The surface that this nanobody covers on its target, the phosphocarrier protein HPr from Micrococcales, is a patch of helix and loop where hydrophobic side chains lie beside polar and charged ones. All structures and binding changes described here are computed, and none is confirmed by measurement.

Target sequence: MLERRVTVAIAEGLHARPAAMFAKLAGEQSAKVTIGKVGGEQVATDSILGVMTLGAGFGDVVLLQADDEGAAEALAVLAEYLATED

Starting binder sequence: QVQLVESGGGLVQAGGSLRLSCAASESLSSLYAVGWFRQAPGPEREFVATIHLSSGKTYYRNSVKGRFTISRDNAKNTVYLQMNNMKPEDTAVYYCAAERRGPGAGEDNTLYWGQGTQVTVSS

The two are predicted to dock like this:
């Protein structure tokens, strides 16, 4: 199990449009990635509705997890998206 | 295009129950997930509950856990939200949302919304 803690730098957080883009990026990865708030439940990242269930806002810390082949690359791509100011 | 029609809203006293229905224009088996969101006076719709249709896995906003239940009836292409022990803060327009997976590699998932149904909880 690889994991990555990321502070969300997206000003609007993971609402409709950012959530759709994040889910698209996640669906392009070979590894399955889950995301959750620290202490919260992990959800699938390749679902727009799944990502929106987090309510993750600007400045929130989220935990990405993956353990499939390609996990390190998938985590890096998704973490970079979340950490990049829009 | 997936069309979603919400029904079952109305006025209920605090502590009461309502069941919302979201009827889809196509088979639930063609959808990835369905969820309920709500909008009180204010700018944003907040998450209430979702169900992933192949796994049956459900997710709830913390403030509704134990009071609300999302479920489905595949034969009727309908997803339900059973709302028990309702509180004034549950007052909102409730929206159904459905997510369809992209049909092939590189095609994006699509999100569809219903028109909403008003739920009012009187104290």
């Amino acid at each position: 199990m690889l994991e990555r803690r990321v502070t969300v730098a997206i000003a609007e957080g993971l609402h409709a449009r950012p959530a759709a883009m994040f889910a698209k990026l996640a669906g392009e990865q070979s590894a399955k990635v889950t995301i959750g708030k620290v202490g919260g439940e992990q959800v699938a990242t390749d679902s727009i509705l799944g990502v929106m269930t987090l309510g993750a806002g600007f400045g929130d810390v989220v935990l990405l997890q993956a353990d499939d082949e390609g996990a390190a690359e998938a985590l890096a791509v998704l973490a970079e998206y979340l950490a990049t100011e829009d | 295009q997936v069309q979603l029609v919400e029904s079952g809203g109305g006025l209920v006293q605090a502590g009461g129950s309502l069941r919302l229905s979201c009827a889809a224009s196509e088979s639930l088996s063609s959808l990835y997930a369905v969820g309920w969101f709500r909008q009180a006076p204010g700018p944003e719709r907040e998450f209430v509950a979702t169900i992933h249709l192949s796994s049956g896995k459900t997710y709830y906003r913390n403030s509704v856990k134990g009071r609300f239940t999302i479920s489905r009836d595949n034969a009727k292409n309908t997803v339900y939200l059973q709302m028990n022990n309702m509180k004034p803060e549950d007052t909102a327009v409730y929206y159904c949302a459905a997510e369809r997976r992209g049909p092939g590699a590189g095609e994006d998932n699509t999100l569809y919304w219903g028109q909403g149904t008003q739920v009012t909880v009187s104290s």

Numbering runs sequentially along each chain rather than following an antibody scheme. Each step mutates the binder's parent sequence, meaning the best design so far, and is judged against it.

## Step 1: position 33

Q: In CDR1, A33 only grazes target S47 and L49. Assess whether A to T at position 33 damages predicted binding.

A: It doesn't; predicted binding is stable, and the parent stays. T33 hydrogen-bonds to target S47, and both it and binder A97 rest against target L49, with no evident gain.

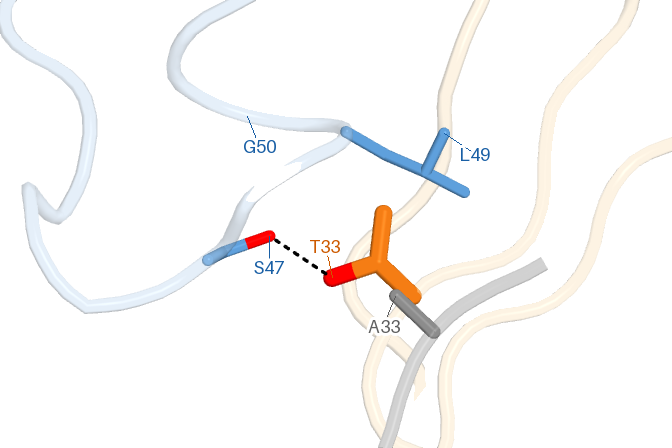
A to T at position 33 beside target S47, L49 and G50, with the old side chain gray, the new one orange and target residues blue. Here and below, any dashes link polar atoms that lie close in one sampled model; the text goes by what most predictions agree on, which may be fewer bonds.

## Step 2: positions 33, 50 and 108

Q: A33 grazes target S47 and L49, T50 contacts target T53, and D108 forms a salt bridge with target K24. Determine whether combining A to T at position 33, T to V at position 50 and D to G at position 108 retains, exceeds or falls short of the parent's predicted binding.

A: It exceeds it, and all three mutations carry forward. V50 keeps target T53 and joins binder T33 and A97 against target L49, while G108 gives up the salt bridge. Better burial of L49 may outweigh that loss, though no single mutation can be credited.

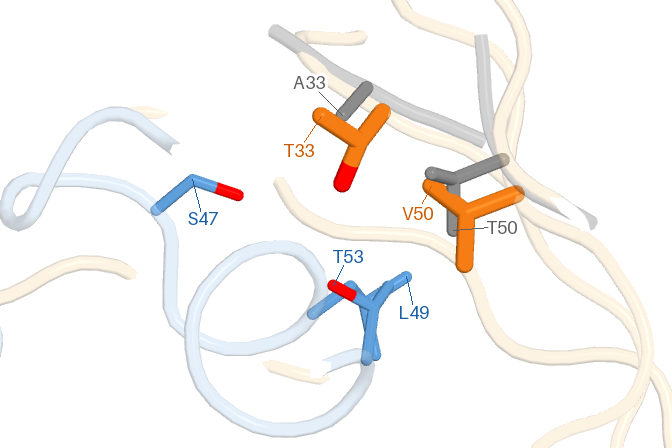
T to V at position 50 and A to T at position 33, with target S47, L49 and T53.

## Step 3: position 32

Q: Y32 lies against target D46 and S47 and hydrogen-bonds to D46. Does Y to N at position 32 strengthen predicted binding?

A: No, predicted binding gets much weaker. N32 merely brushes target S47. It is probably too short to replace the ring's surface or the hydroxyl's reach.

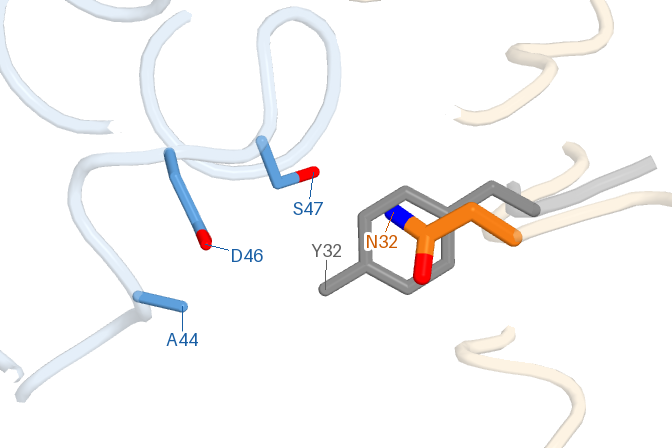
Y to N at position 32, with target A44, D46 and S47.

## Step 4: position 97

Q: In CDR3, A97 sits against target L49. Estimate whether A to E at position 97 improves, impairs or maintains binding.

A: It likely impairs it severely, and no reliable complex is predicted. A larger, charged side chain probably fits poorly against a leucine.

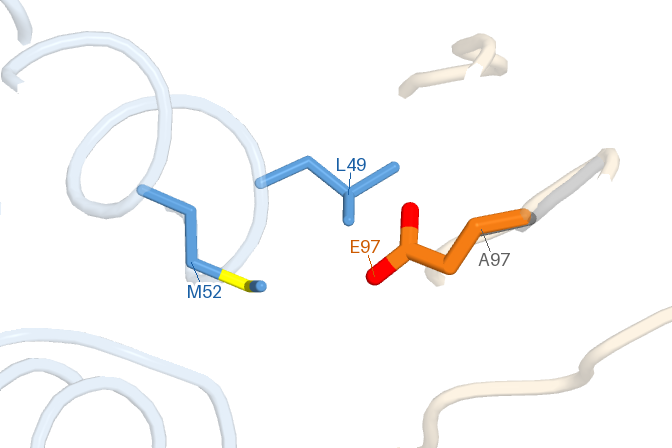
A to E at position 97, overlaid on the parent's pose, with target L49 and M52.

## Step 5: position 99

Q: E99 contacts target S47, I48 and L49, hydrogen-bonding to S47 and the backbone of the other two. Would the variant with E to N at position 99 be expected to bind better or worse than the parent?

A: Far worse, by prediction, with no dependable binding position. A carboxylate suits the free backbone NH groups at the start of a helix, and the shorter, neutral N probably cannot substitute.

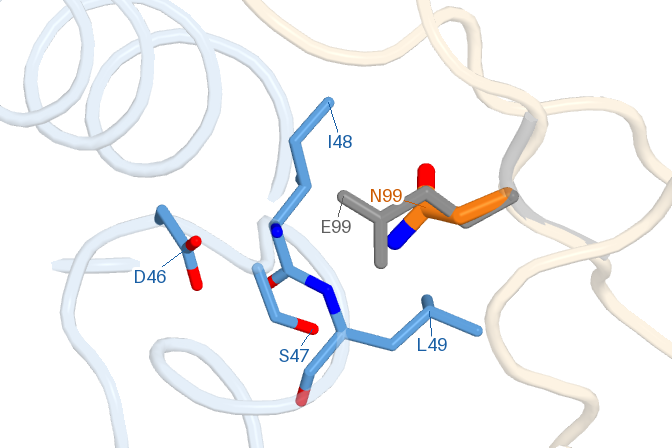
E to N at position 99, overlaid on the parent's pose, with target D46, S47, I48 and L49.

## Step 6: positions 50, 59 and 109

Q: V50 contacts target L49 and T53, Y59 covers target E41, V43 and T53, and N109 touches target I48 and hydrogen-bonds to the target's D46 backbone. True or false: with V to E at position 50, Y to R at position 59 and N to I at position 109, predicted binding falls below the parent's.

A: True, it falls far below, and the arrangement is uncertain. Charge beside target L49, a lost ring and a lost hydrogen bond could each contribute.

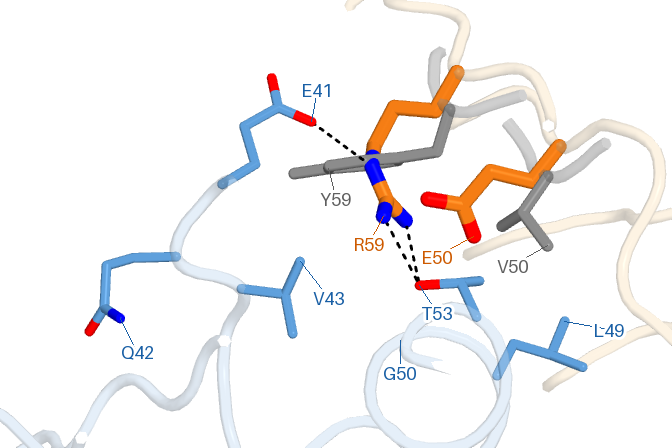
Y to R at position 59 and V to E at position 50, with target E41, Q42, V43, L49, G50 and T53.

## Step 7: positions 50, 53 and 108

Q: V50 contacts target L49 and T53, binder L53 has no lasting contact, and G108 grazes target K24. Assess whether V to T at position 50, L to I at position 53 and G to P at position 108 together damage predicted binding.

A: They do; predicted binding suffers. T50 loses target L49, I53 stays uninvolved, P108 meets target K24, and binder T33 hydrogen-bonds to target S47. Reduced cover of L49 is a plausible but untested cause.

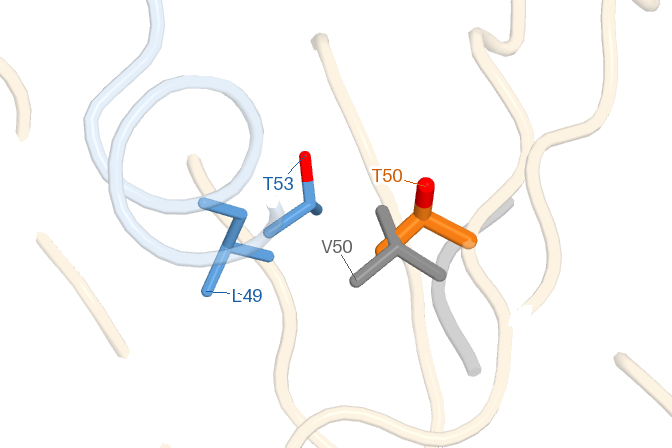
V to T at position 50, with target L49 and T53.

## Step 8: positions 32, 33 and 99

Q: Y32 hydrogen-bonds to target D46, T33 touches target L49, and E99 binds target S47 through L49. Determine whether combining Y to R at position 32, T to M at position 33 and E to K at position 99 retains, exceeds or falls short of the parent's predicted binding.

A: It falls far short, and no credible complex emerges. Lysine cannot accept the hydrogen bonds that glutamate does, though the other mutations may share the blame.

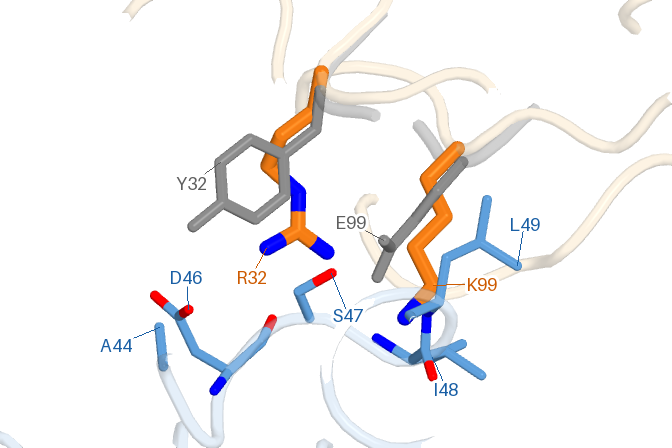
E to K at position 99 and Y to R at position 32, overlaid on the parent's pose, with target A44 and D46 through L49.

## Step 9: position 50

Q: In CDR2, V50 rests on target L49 and T53. Does V to L at position 50 strengthen predicted binding?

A: Yes, predicted binding strengthens, and this becomes the parent sequence. L50 touches the same two residues, while binder T33 loses target L49. The contacts alone don't explain the gain, but leucine may fill the space better.

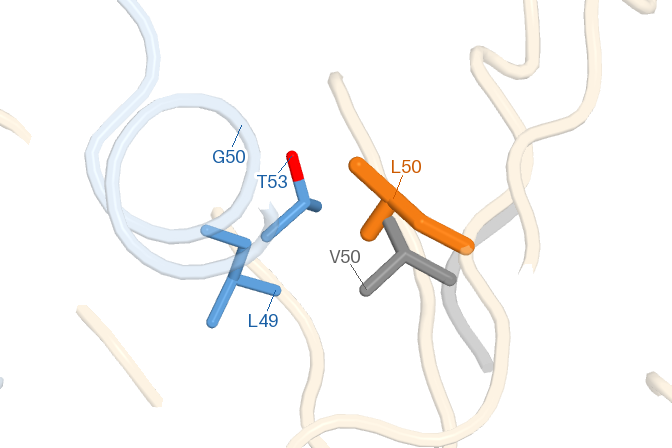
V to L at position 50, with target L49, G50 and T53.

## Step 10: position 52

Q: H52 just brushes target A44. Estimate whether H to F at position 52 improves, impairs or maintains binding.

A: It likely improves it, and the mutation carries forward. F52 lies across target V43, A44 and S47, and binder Y59 now contacts target Q42 and hydrogen-bonds to its backbone. A larger, nonpolar ring seems to suit this loop's small side chains.

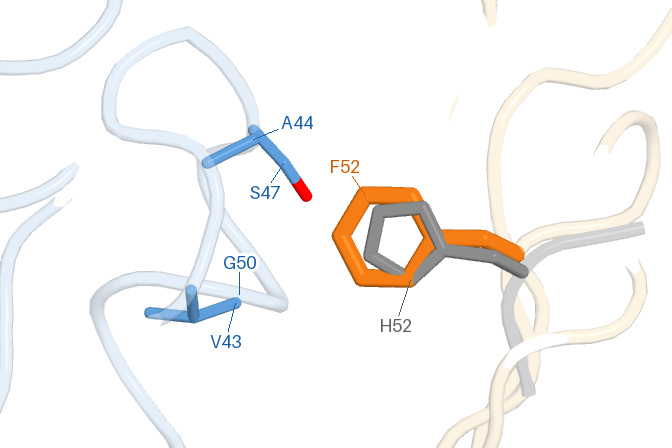
H to F at position 52, with target V43, A44, S47 and G50.

## Step 11: positions 35, 59 and 98

Q: G35 and A98 graze target L49, while Y59 covers target E41 through V43 and hydrogen-bonds to the Q42 backbone. With G to R at position 35, Y to F at position 59 and A to K at position 98, would predicted binding be better or worse than the parent's?

A: Far worse in the model, which finds no trustworthy fit. Two long, charged side chains may crowd target L49, and F59 lacks a hydroxyl, but these effects cannot be separated.

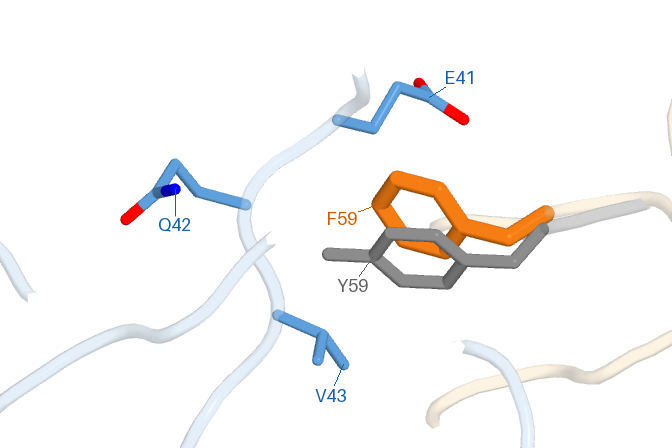
Y to F at position 59, overlaid on the parent's pose, with target E41, Q42 and V43.

## Step 12: position 106

Q: The backbone of G106 hydrogen-bonds to target K24. True or false: with G to N at position 106, predicted binding falls below the parent's.

A: False; it is predicted to bind about as well, and the parent stays. N106 keeps the bond, which needs no particular side chain.

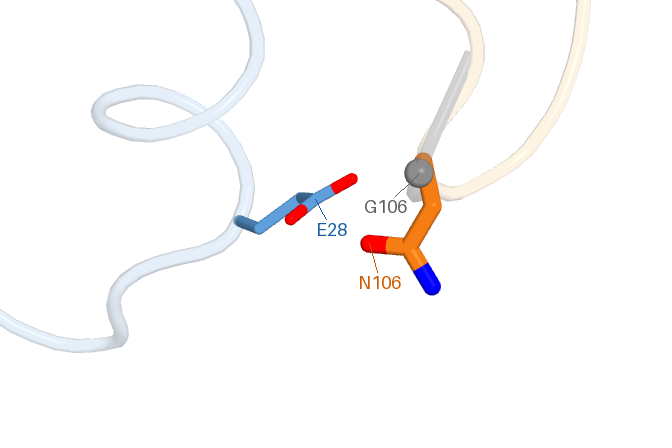
G to N at position 106, with target E28.

## Step 13: position 107

Q: E107 makes no consistent target contact. Assess whether E to R at position 107 damages predicted binding.

A: It doesn't; predicted binding is stable, and the parent stands. R107 also finds no partner, so the reversed charge probably faces solvent.

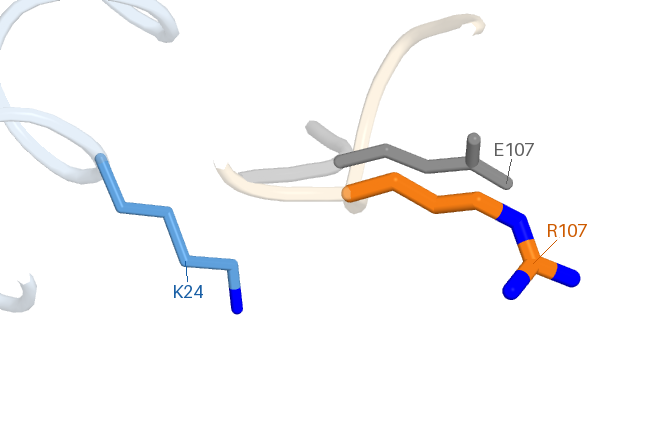
E to R at position 107, with target K24.

## Step 14: position 108

Q: G108 grazes target K24. Determine whether G to Q at position 108 retains, exceeds or falls short of the parent's predicted binding.

A: It retains it, without replacing the parent. Q108 leans on target K24, but contact with a flexible surface lysine may be worth little.

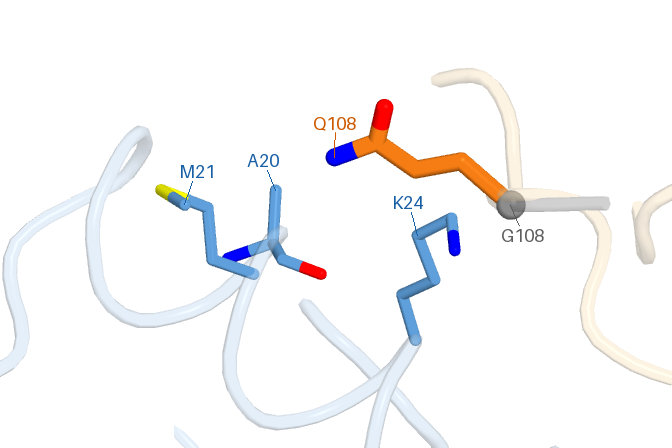
G to Q at position 108, with target A20, M21 and K24.

## Step 15: position 106

Q: G106 reaches target K24 through its backbone. Does G to A at position 106 strengthen predicted binding?

A: No, predicted binding stays about the same, and G106 remains. The backbone hydrogen bond survives again, suggesting that the side chain matters little.

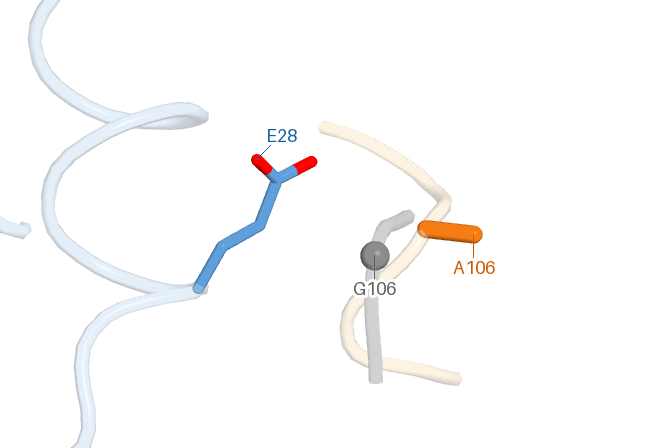
G to A at position 106, with target E28.

## Step 16: position 35

Q: G35 lies just within reach of target L49. Estimate whether G to F at position 35 improves, impairs or maintains binding.

A: It likely impairs it greatly, leaving no convincing complex. Even a hydrophobic side chain probably clashes if it takes the space that target L49 needs.

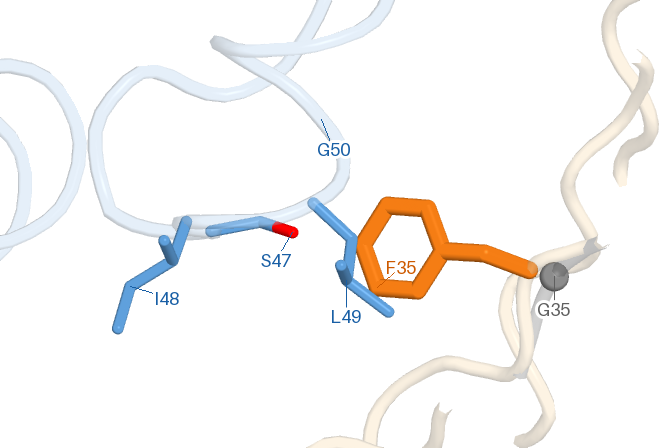
G to F at position 35, overlaid on the parent's pose, with target S47, I48, L49 and G50.

## Step 17: positions 99, 101 and 106

Q: E99 hydrogen-bonds to target S47 and I48, R101 forms a salt bridge with target D46, and the G106 backbone binds target K24. With E to R at position 99, R to F at position 101 and G to Q at position 106, would predicted binding be better or worse than the parent's?

A: Far worse, and the computed arrangement is unreliable. Losing E99 may suffice, given step 5, so the value of the salt bridge remains unknown.

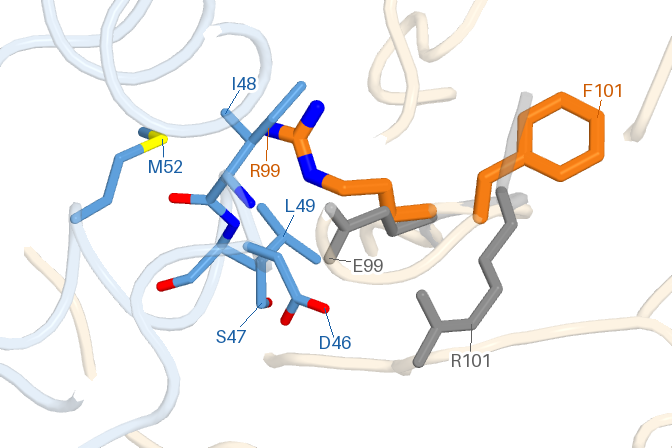
E to R at position 99 and R to F at position 101, overlaid on the parent's pose, with target D46 through L49 and M52.

## Step 18: position 59

Q: Y59 spans target E41 through V43 and hydrogen-bonds to the Q42 backbone. True or false: with Y to D at position 59, predicted binding falls below the parent's.

A: True, it is predicted to bind far less well. D59 puts negative charge near target E41, and binder F52 loses target V43. Repulsion and the missing ring probably both count.

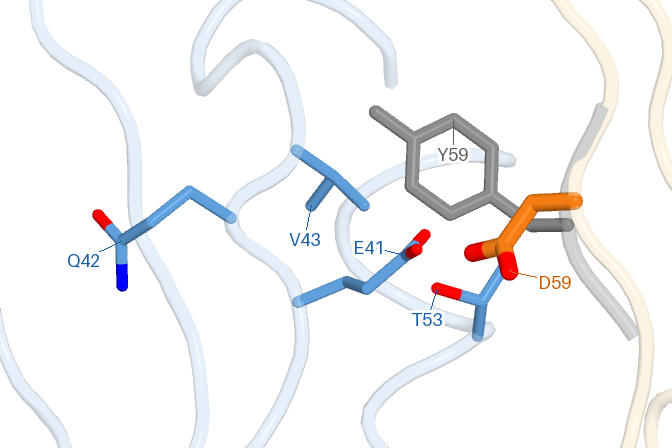
Y to D at position 59, with target E41, Q42, V43 and T53.

## Step 19: position 99

Q: E99 lies along target S47 through L49, hydrogen-bonding to S47 and the I48 backbone. Assess whether E to S at position 99 damages predicted binding.

A: It does; predicted binding suffers badly. S99 keeps only target L49, and a new contact between binder W113 and target M52 does not compensate. Serine seems too short to make the hydrogen bonds.

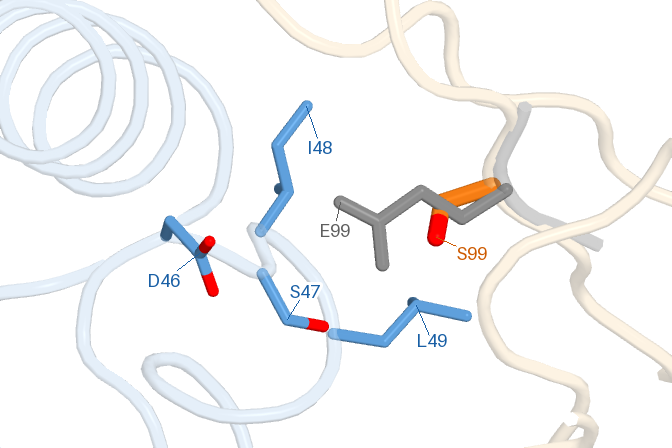
E to S at position 99, with target D46, S47, I48 and L49.

## What the predictions favor

The best design comes from step 10 and has a confidently modelled interface. It is predicted to bind far better than the start, and carries A to T at position 33, T to L at position 50, H to F at position 52 and D to G at position 108.

Final binder sequence: QVQLVESGGGLVQAGGSLRLSCAASESLSSLYTVGWFRQAPGPEREFVALIFLSSGKTYYRNSVKGRFTISRDNAKNTVYLQMNNMKPEDTAVYYCAAERRGPGAGEGNTLYWGQGTQVTVSS

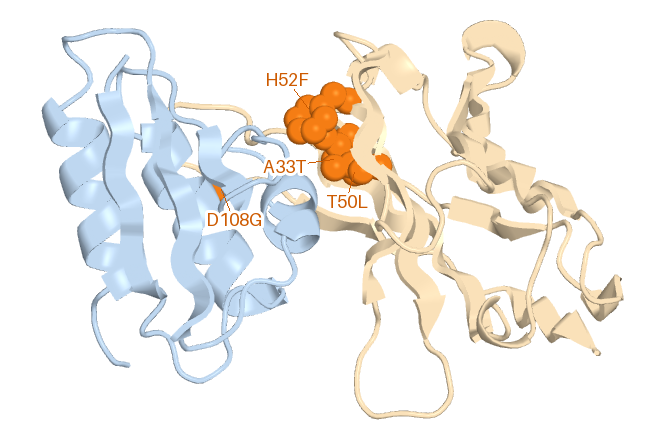
The final complex, with the target pale blue, the binder pale orange and side chains that differ from the start as orange spheres.

The predictions favor a snug, nonpolar pocket for target L49, lined by binder F37, L50, A97 and L111, with leucine the best residue tried at position 50. Binder position 35 should stay small, and 97 small and uncharged.

They also favor glutamate at binder position 99, hydrogen-bonded to target S47 and the I48 backbone; every variant that replaces it fares far worse. Along the target's E41 to S47 loop, they favor aromatic rings: binder Y32 at target D46, F52 over V43 and A44, and Y59 along E41 through V43. Binder R101 and N109 also engage target D46, but neither is tested alone.

Binder positions 106 to 108, near target K24, tolerate the single mutations tried without predicted gain. The changes to avoid are added charge or excess bulk around target L49, an acid beside target E41, and short polar replacements for binder Y32 or E99.